Designing a minibinder against a YdhG-like protein

The target is a YdhG-like domain-containing protein from Hyphomonadaceae, and the sequence shown may be just one domain of it.

Target sequence: MPLPKAVAGYFDKLEGPMKAVAIRLSEAVYERGPHLKATYAWGQPCWIGNERVVSIMAHARHCNLQLWSGARMAEQYFGRIEGSGKMLRHVKVRSPDEIDDELIDIIDRAIQLDQDAPVRVR

The binder is a helical miniprotein of 90 residues.

Starting binder sequence: LRLLPQAEAEAVFRRLAAASFERFNAEYGPRPPHLSRREYREIAERFLDNLADFLLRVARRRYEEPGNLEPLRAVIREIRARRLREVMSR

The predicted pose of the binder on its target:
């Protein structure tokens, strides 16, 4: 997967089991939204369409798929999307197996929201 | 991203439905005391309609015969009906 150097550097510096999860998440994002531009912003890889769509943050025991339109999606996925922000929400991913049909649907929905009603710039 | 024959797609649907229903039950397993039975049914029906829509999107992405979705729609309707009966029986 072709990533800009700053983004690739984020993944390269990761250690431990969440490195593989983070890389698999980035691959899933690319597979669903190859038109998205990967960039490094806010200390994390971020994928931009018309506006911000998703980001990935690796933590010690899980990765977050950050959803910049997450508040508008959360009800549809009944507890899978977590957090309390006005717009930004996240899905915790702990293993490659959790990159399942539901997570793919979440990524697709996030991309669709960016096409239909991009996140307002602040 | 492999396309699935009907039996495998049905198994995927049942697994996804079970996972979603487990999360629904974590909040709404027993009817909350502040909700009437009618309000509880409305919440359950909204959840199940969203689940059915989700399963149909999975069907369109994963089923080997995307021009013939009716067998999978029938499974989705069965899952919805069964889960609604389960919710309303407790």
């Amino acid at each position: 997967m072709p990533l800009p150097k700053a983004v690739a550097g984020y993944f390269d510096k990761l250690e431990g089991p969440m490195k593989a999860v983070a890389i698999r998440l980035s691959e899933a994002v690319y597979e669903r939204g190859p038109h998205l531009k990967a960039t490094y912003a806010w200390g994390q890889p971020c994928w931009i369409g018309n506006e911000r769509v998703v980001s990935i943050m690796a933590h010690a025991r899980h990765c977050n798929l950050q959803l910049w339109s997450g508040a508008r999606m959360a009800e549809q996925y009944f507890g899978r999307i977590e957090g309390s922000g006005k717009m930004l929400r996240h899905v915790k991913v702990r293993s490659p197996d959790e990159i399942d049909d539901e997570l793919i649907d979440i990524i697709d929905r996030a991309i669709q929201l960016d096409q239909d009603a991009p996140v307002r710039v602040r | 991203l492999r396309l699935l024959p009907q039996a495998e797609a049905e198994a995927v649907f049942r697994r996804l439905a079970a996972a979603s229903f487990e999360r629904f039950n974590a909040e709404y397993g027993p009817r909350p005391p502040h909700l009437s039975r009618r309000e509880y049914r409305e919440i359950a029906e909204r959840f199940l309609d969203n689940l059915a829509d989700f399963l149909l999107r999975v069907a369109r992405r994963r089923y080997e015969e995307p021009g013939n979705l009716e067998p999978l729609r029938a499974v989705i309707r069965e899952i919805r009906a069964r889960r609604l009966r389960e919710v309303m029986s407790r």

The site on the target has two main parts. One runs from helical E75, Q76 and Y77 into a loop bearing F78, G79 and R80. The other is a mostly helical, acidic patch of D100, D101, E102, D105 and D108, with I104 and R32 alongside.

The structures here are computed, and so is every verdict on whether a substitution strengthens, weakens or maintains binding; nothing is measured. Each design is made from the best one so far, called the parent, and compared with it. Substitutions always refer to the binder.

What does L16H+R23H+R61L do to the starting design? Binder L16 rests on target D101. Binder R23 lies along the target's loop, hydrogen-bonding to the backbone of Y77 and F78 and forming a salt bridge with E102, while binder R61 engages target D101 and I104. Predicted affinity is far lower, and no reliable bound arrangement emerges. Removing arginines from an acidic site is a plausible cause, though the substitutions cannot be judged separately.

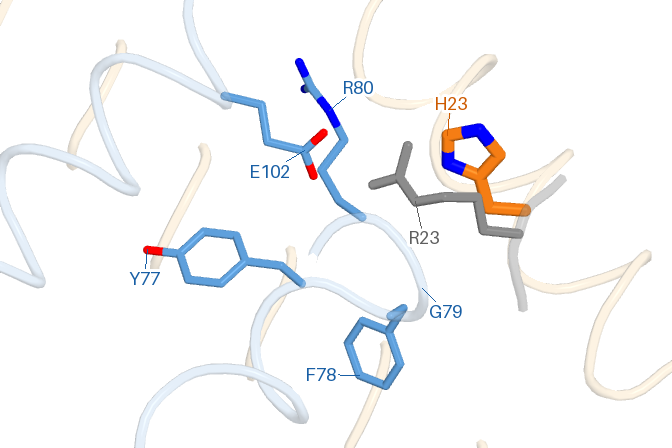
R23H overlaid on the parent's pose near target Y77, F78 and E102, with the old side chain gray, the new one orange and target residues blue. The close-ups each come from a single predicted structure, whose polar contacts are dashed; the text counts only contacts that most of the models share.

How does R46H fare? On the binder's second helix, R46 forms a salt bridge with target E75. The design comes out far behind in the prediction, with its placement uncertain. Histidine is shorter than arginine and mostly uncharged at neutral pH, so it probably cannot maintain that bridge.

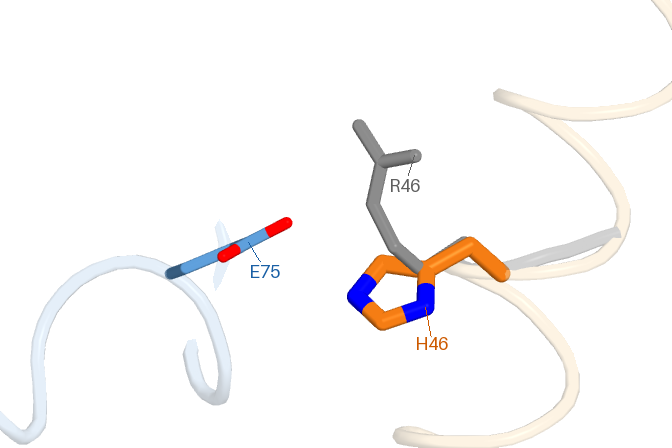
R46H overlaid on the parent's pose beside target E75.

What happens with F47R? Binder F47 sits against target F78, one aromatic ring on another. The design is much less likely to bind, by the model. R47 still meets F78, but contacts shift elsewhere: binder L1, L51 and R61 pick up target D101, F78 and D105 respectively, while binder L16 leaves D101 and binder R23 loses its hold on G79 and the F78 backbone. A flexible, charged side chain seems a poor replacement for the ring and may unsettle the grip on the loop.

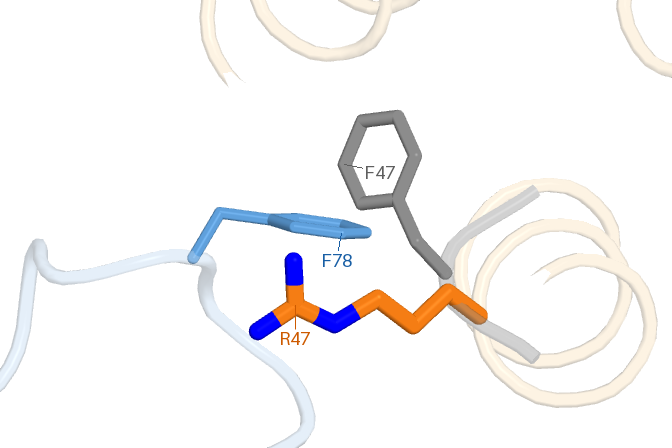
F47R beside target F78.

What comes of F47V+F54Y+R62H? Binder F47 contacts target F78, binder F54 lies across target D101, E102 and D105, and binder R62 forms a salt bridge with D101. This combination underperforms badly in silico and gives no dependable complex. Valine offers less surface and histidine little charge, so both parts of the interface may suffer at once.

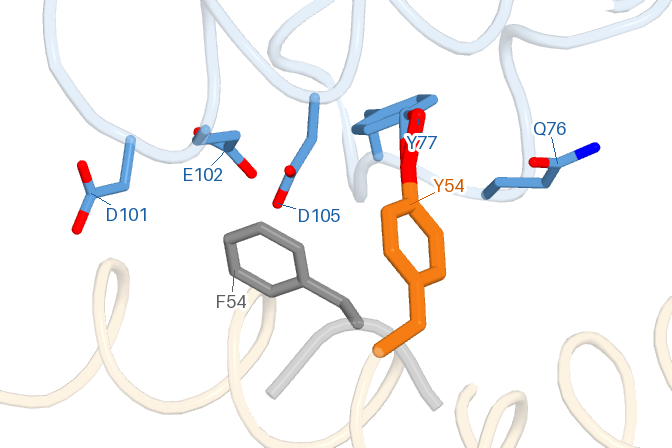
F54Y among target Q76, Y77, D101, E102 and D105.

What about F54K alone? It puts a positive charge where the binder's ring covers target D101, E102 and D105. The result is a large predicted loss, without a trustworthy pose. Although lysine complements those acids in charge, this position may depend more on a flat surface that can lie against the target's helix.

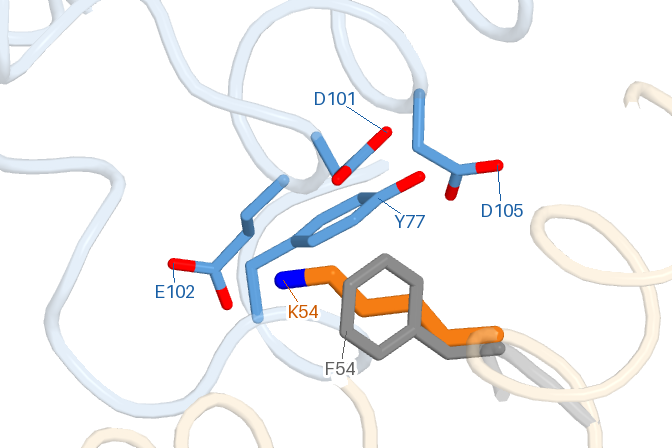
F54K overlaid on the parent's pose near target Y77, D101, E102 and D105.

Where does R23I+F47A+F54Y land? Binder R23 and F47 both meet the target's loop at F78, and binder F54 covers the acidic patch. The prediction puts it far behind the parent and leaves the docking unresolved. Isoleucine has no side-chain hydrogen-bond donors and alanine has little bulk, which suggests a weakened hold on the loop, although no single substitution can be blamed.

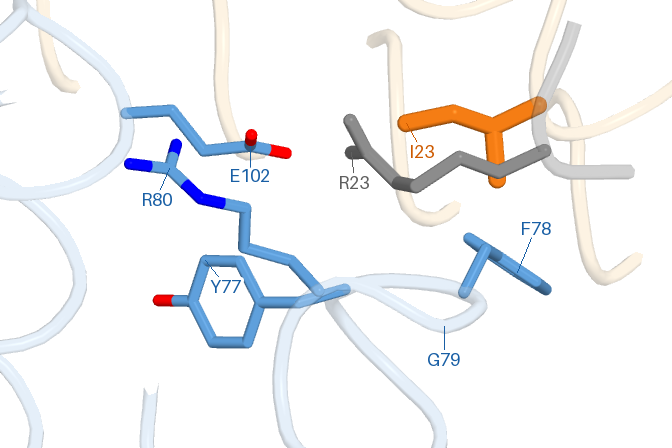
R23I overlaid on the parent's pose near target Y77 through R80 and E102.

How does F54H compare with the parent? Again the substitution replaces the phenyl ring over target D101, E102 and D105. Predicted affinity is about the same, and the parent is kept. H54 stays against E102 and D105 but gives up D101, which binder V12 now touches. Set beside the lysine result, this suggests that a compact, flat ring suits the position even when it is polar.

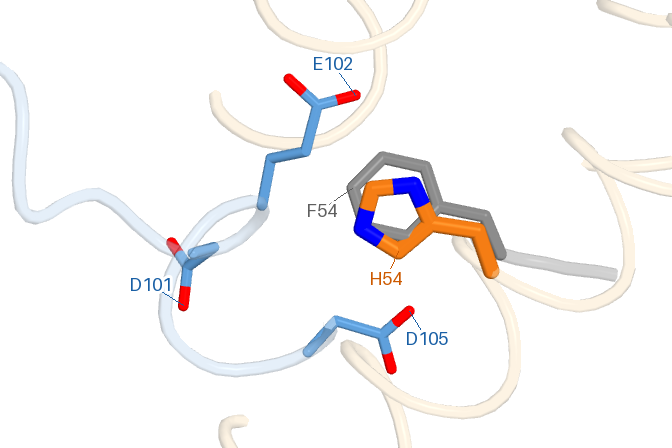
F54H beside target D101, E102 and D105.

What is the effect of L16K+F47I+R57G? Binder L16 touches target D101, binder F47 touches target F78, and binder R57 forms a salt bridge with target D105. By the model, binding is much less likely, and no clear pose is found. Glycine removes the bridging side chain and tends to loosen helices, which could compound the loss of the ring at position 47.

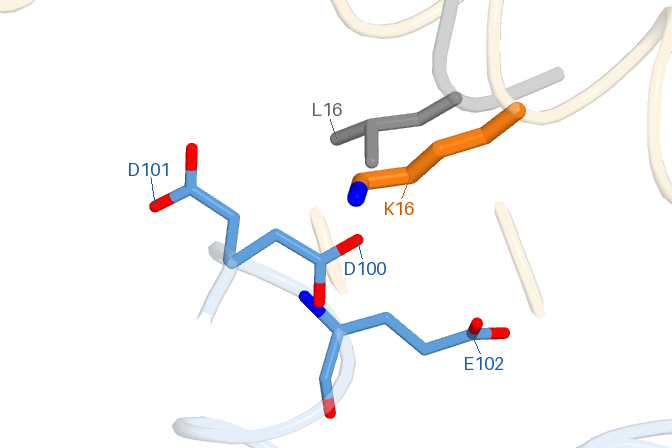
L16K overlaid on the parent's pose near target D100, D101 and E102.

What follows from S20G+F47I+R61G? Binder S20 only grazes target E102, binder F47 meets target F78, and binder R61 holds both the backbone and the acidic group of target D101. Predicted affinity falls steeply, leaving no reliable contacts to inspect. Glycines in both interface helices may destabilize the binder, in addition to the interactions removed.

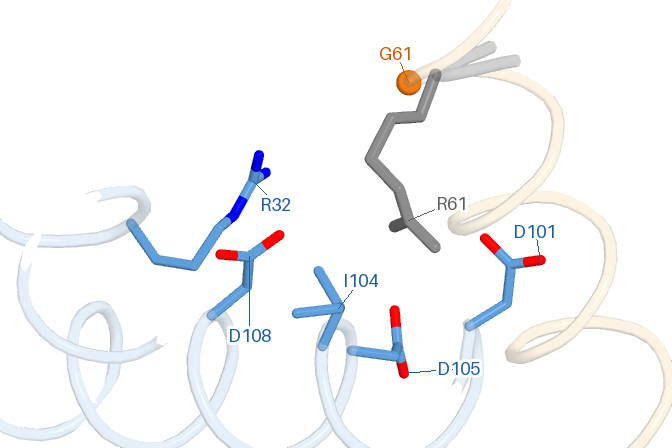
R61G overlaid on the parent's pose near target R32, D101, I104, D105 and D108.

What does Q6E change? Q6 lies early in the binder's first helix and has no lasting contact with the target. The design comes out ahead in the prediction and becomes the parent, so Q6E is carried forward. E6 makes no lasting contact either, and the contacts do not explain the gain. One possibility is that a negative charge near the helix's amino end stabilizes it.

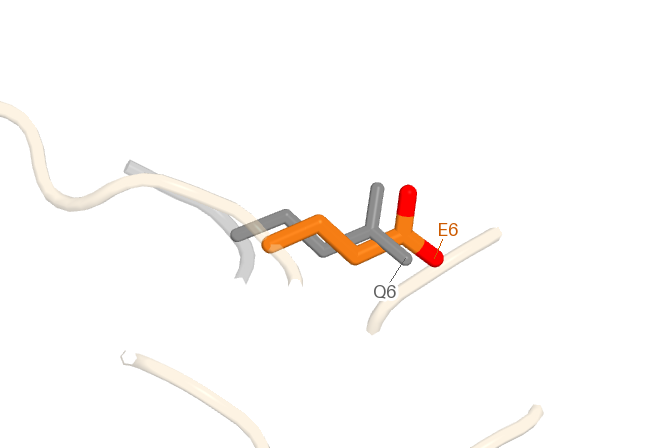
Q6E, with no target residue close enough to show.

How does R57F fare on this parent? Binder R57 forms a salt bridge with target D105 but also sits near the like charge of target R109. The design underperforms by a wide margin in silico, and its position on the target is uncertain. Losing the bridge apparently outweighs any relief from repulsion, and a nonpolar ring is an unlikely match for such charged surroundings.

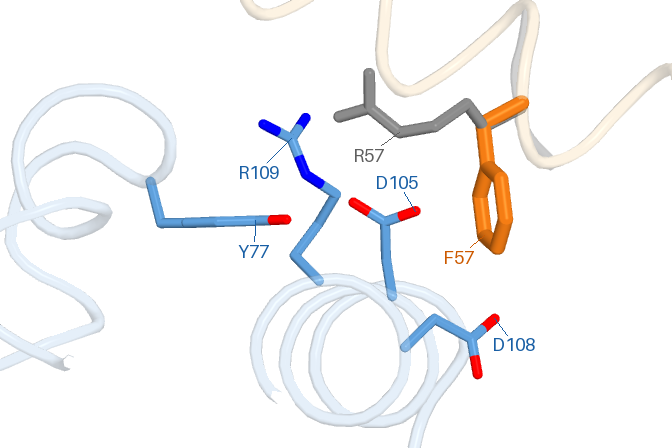
R57F overlaid on the parent's pose near target Y77, D105, D108 and R109.

What happens when E27K reverses a charge on the first helix? Binder E27 has no consistent partner on the target. The prediction is essentially unchanged, so the substitution is not adopted. K27 just brushes target F78, perhaps too lightly to matter.

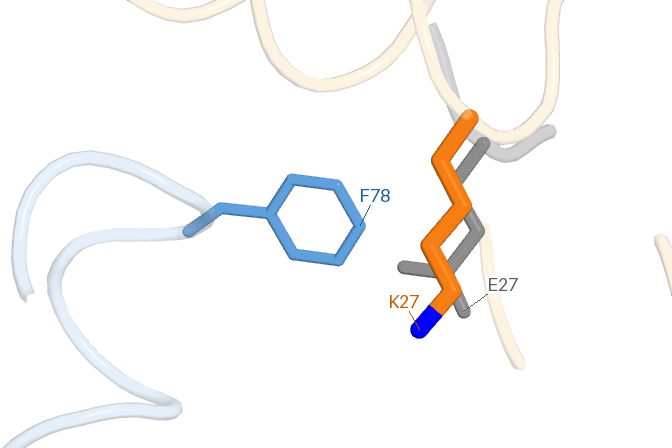
E27K near target F78.

What comes of R46K+F54Y+R61M? Binder R46 pairs with target E75, and binder F54 covers the acidic patch. In this parent, binder R61 bridges to target D101 and D108 and leans on I104, close to the target's positive R32. The predicted loss is large. K46 keeps the E75 bridge, and Y54 loses D101 but gains a hydrogen bond to the E102 backbone. M61 retains only I104, so the missing polar interactions there are a reasonable suspect, though the other substitutions may contribute.

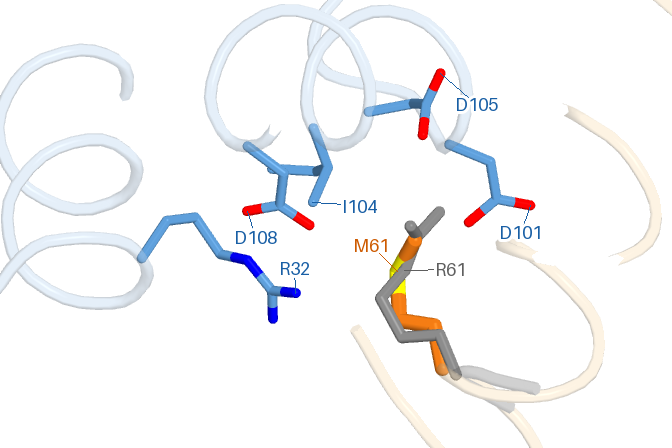
R61M among target R32, D101, I104, D105 and D108.

Where does F47H stand? It exchanges the binder ring that rests on target F78 for a smaller, more polar one. Predicted affinity is lower, though the drop is less severe than the one with arginine. H47 still contacts F78, which suggests that contact alone is insufficient and that a nonpolar ring is the better partner.

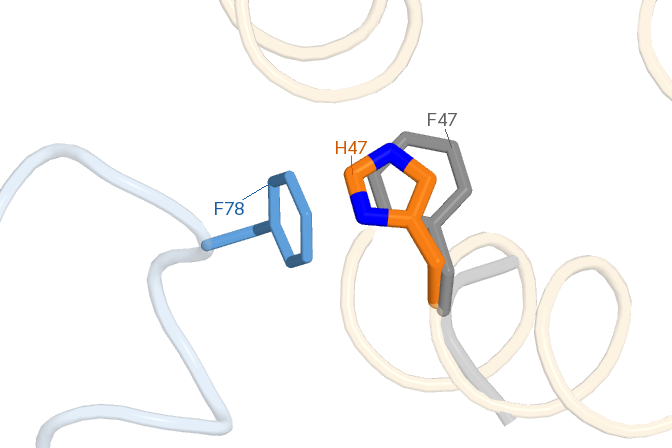
F47H beside target F78.

What does R23Y do? Binder R23 hydrogen-bonds to the backbone of target Y77 and F78 and pairs with E102, while lying near the target's positive R80. The model finds this design far less likely to bind and cannot place it with confidence. Tyrosine could in principle stack on the loop, but it probably cannot replace arginine's combination of charge and hydrogen-bond donors.

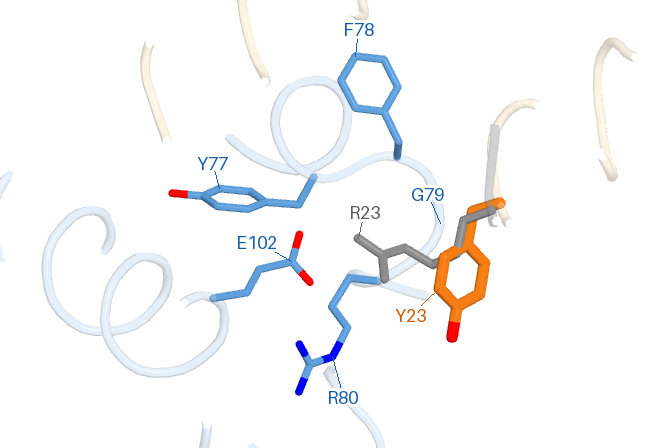
R23Y overlaid on the parent's pose near target Y77 through R80 and E102.

How does V12L+R23M+R61K turn out? Binder V12 skims target D101, binder R23 links the target's loop with E102, and binder R61 bridges to target D101 and D108. It trails far behind in the prediction, with no settled pose. Lysine preserves the charge at position 61, whereas methionine removes it at 23. That fits a need for R23 without isolating it.

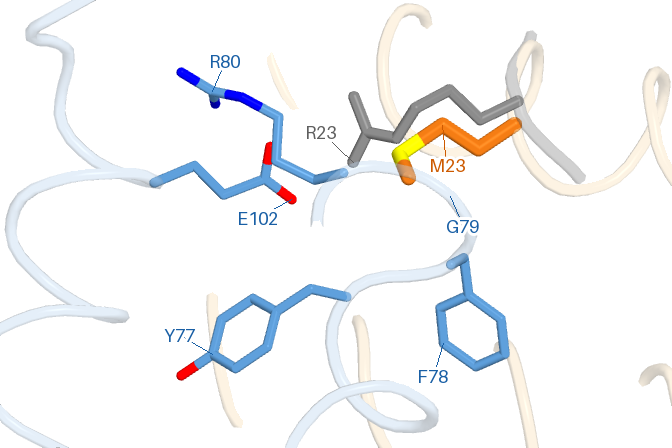
R23M overlaid on the parent's pose near target Y77 through R80 and E102.

What is the effect of V75L? V75 belongs to the binder's third helix and makes no regular contact with the target. The design underperforms the parent in silico. L75 also stays out of the interface, so contacts offer no explanation; the larger side chain might disturb how the binder's helices fit together.

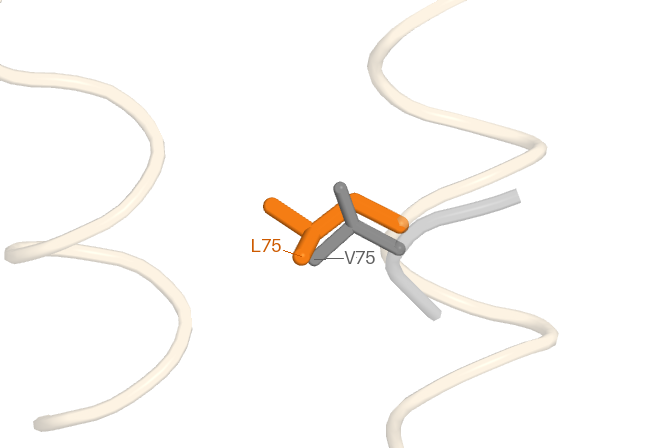
V75L, with no target residue close enough to show.

What about R46L? Here leucine replaces the binder arginine that pairs with target E75. Predicted affinity is much lower, and the complex is poorly defined. Leucine favors helices but cannot form a salt bridge, so together with R46H this points to a need for positive charge within reach of E75.

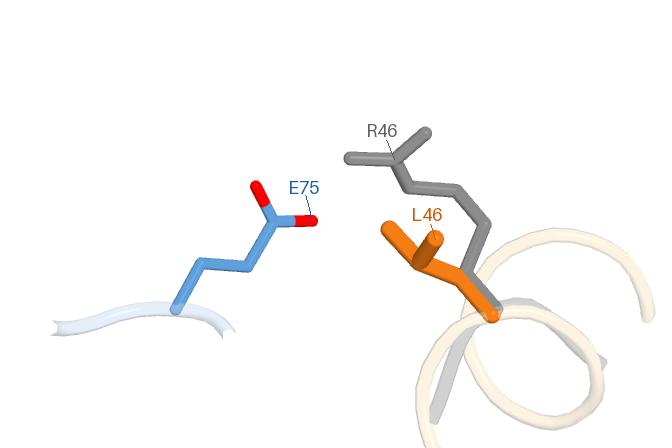
R46L overlaid on the parent's pose beside target E75.

How does P5S+E27K+R41E compare? Binder P5 is in a loop, E27 in the first helix and R41 in the second, and none has a persistent target contact. The result is a predicted gain, and all three substitutions are kept. K27 now rests against target F78, binder R57 is no longer close to target R109, and S5 and E41 remain outside the interface. Fuller cover of F78 and less repulsion may help, but E27K alone was neutral, so the credit belongs to the combination.

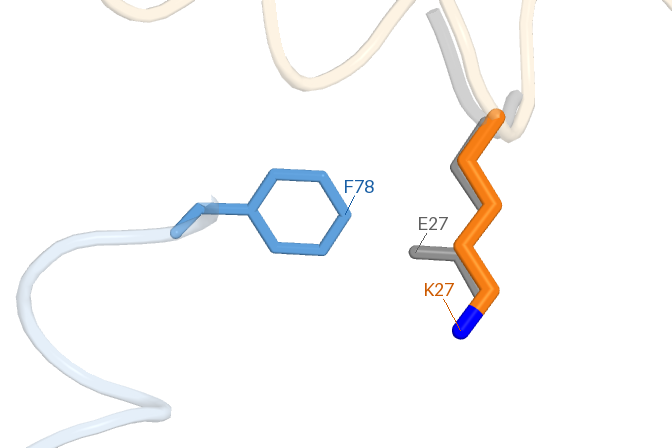
E27K, as part of P5S+E27K+R41E, beside target F78.

The best design overall carries P5S+Q6E+E27K+R41E. It comes out far ahead of the start in the prediction, with a confidently modelled interface.

Final binder sequence: LRLLSEAEAEAVFRRLAAASFERFNAKYGPRPPHLSRREYEEIAERFLDNLADFLLRVARRRYEEPGNLEPLRAVIREIRARRLREVMSR

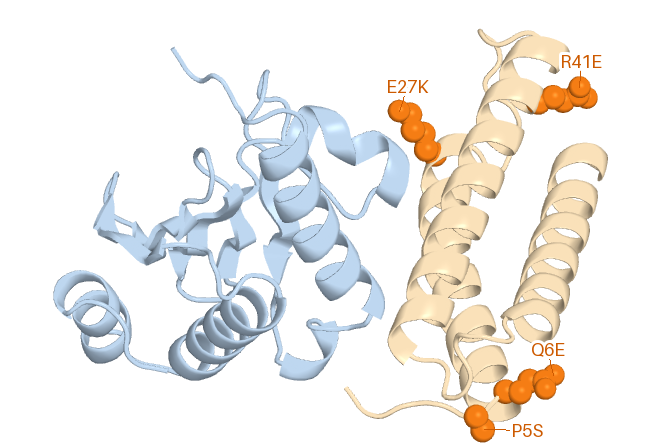
The whole final complex, with the target pale blue, the binder pale orange and the side chains that differ from the start as orange spheres.

Against this target, the predictions favor arginines that reach the acidic side chains, together with well-placed rings. Binder R23 ties the backbone of target Y77 and F78 to E102, binder R46 pairs with target E75, and binder R57 pairs with target D105. Each single substitution tried at these positions removes the charge and brings a large predicted loss. Binder R61 and R62 both bridge to target D101 and look worth keeping, though that evidence comes only from combined substitutions.

Target F78 appears to prefer a nonpolar ring at binder position 47, with binder F24, K27 and Y28 also gathered around it in the final model. Over the acidic patch, binder position 54 accepts phenylalanine or histidine but fares poorly with lysine, while tyrosine appears only in losing combinations. Binder N50 and V58 add contacts with target Q76 and D101 respectively, but their importance is untested.

The predictions argue against trading the interface arginines for uncharged residues, against replacing F47 and, less certainly, against putting glycine in the contacting helices. They favor keeping this core and varying positions outside it, where all the predicted gains arise, while checking each change, since even one as modest as V75L can lower predicted affinity.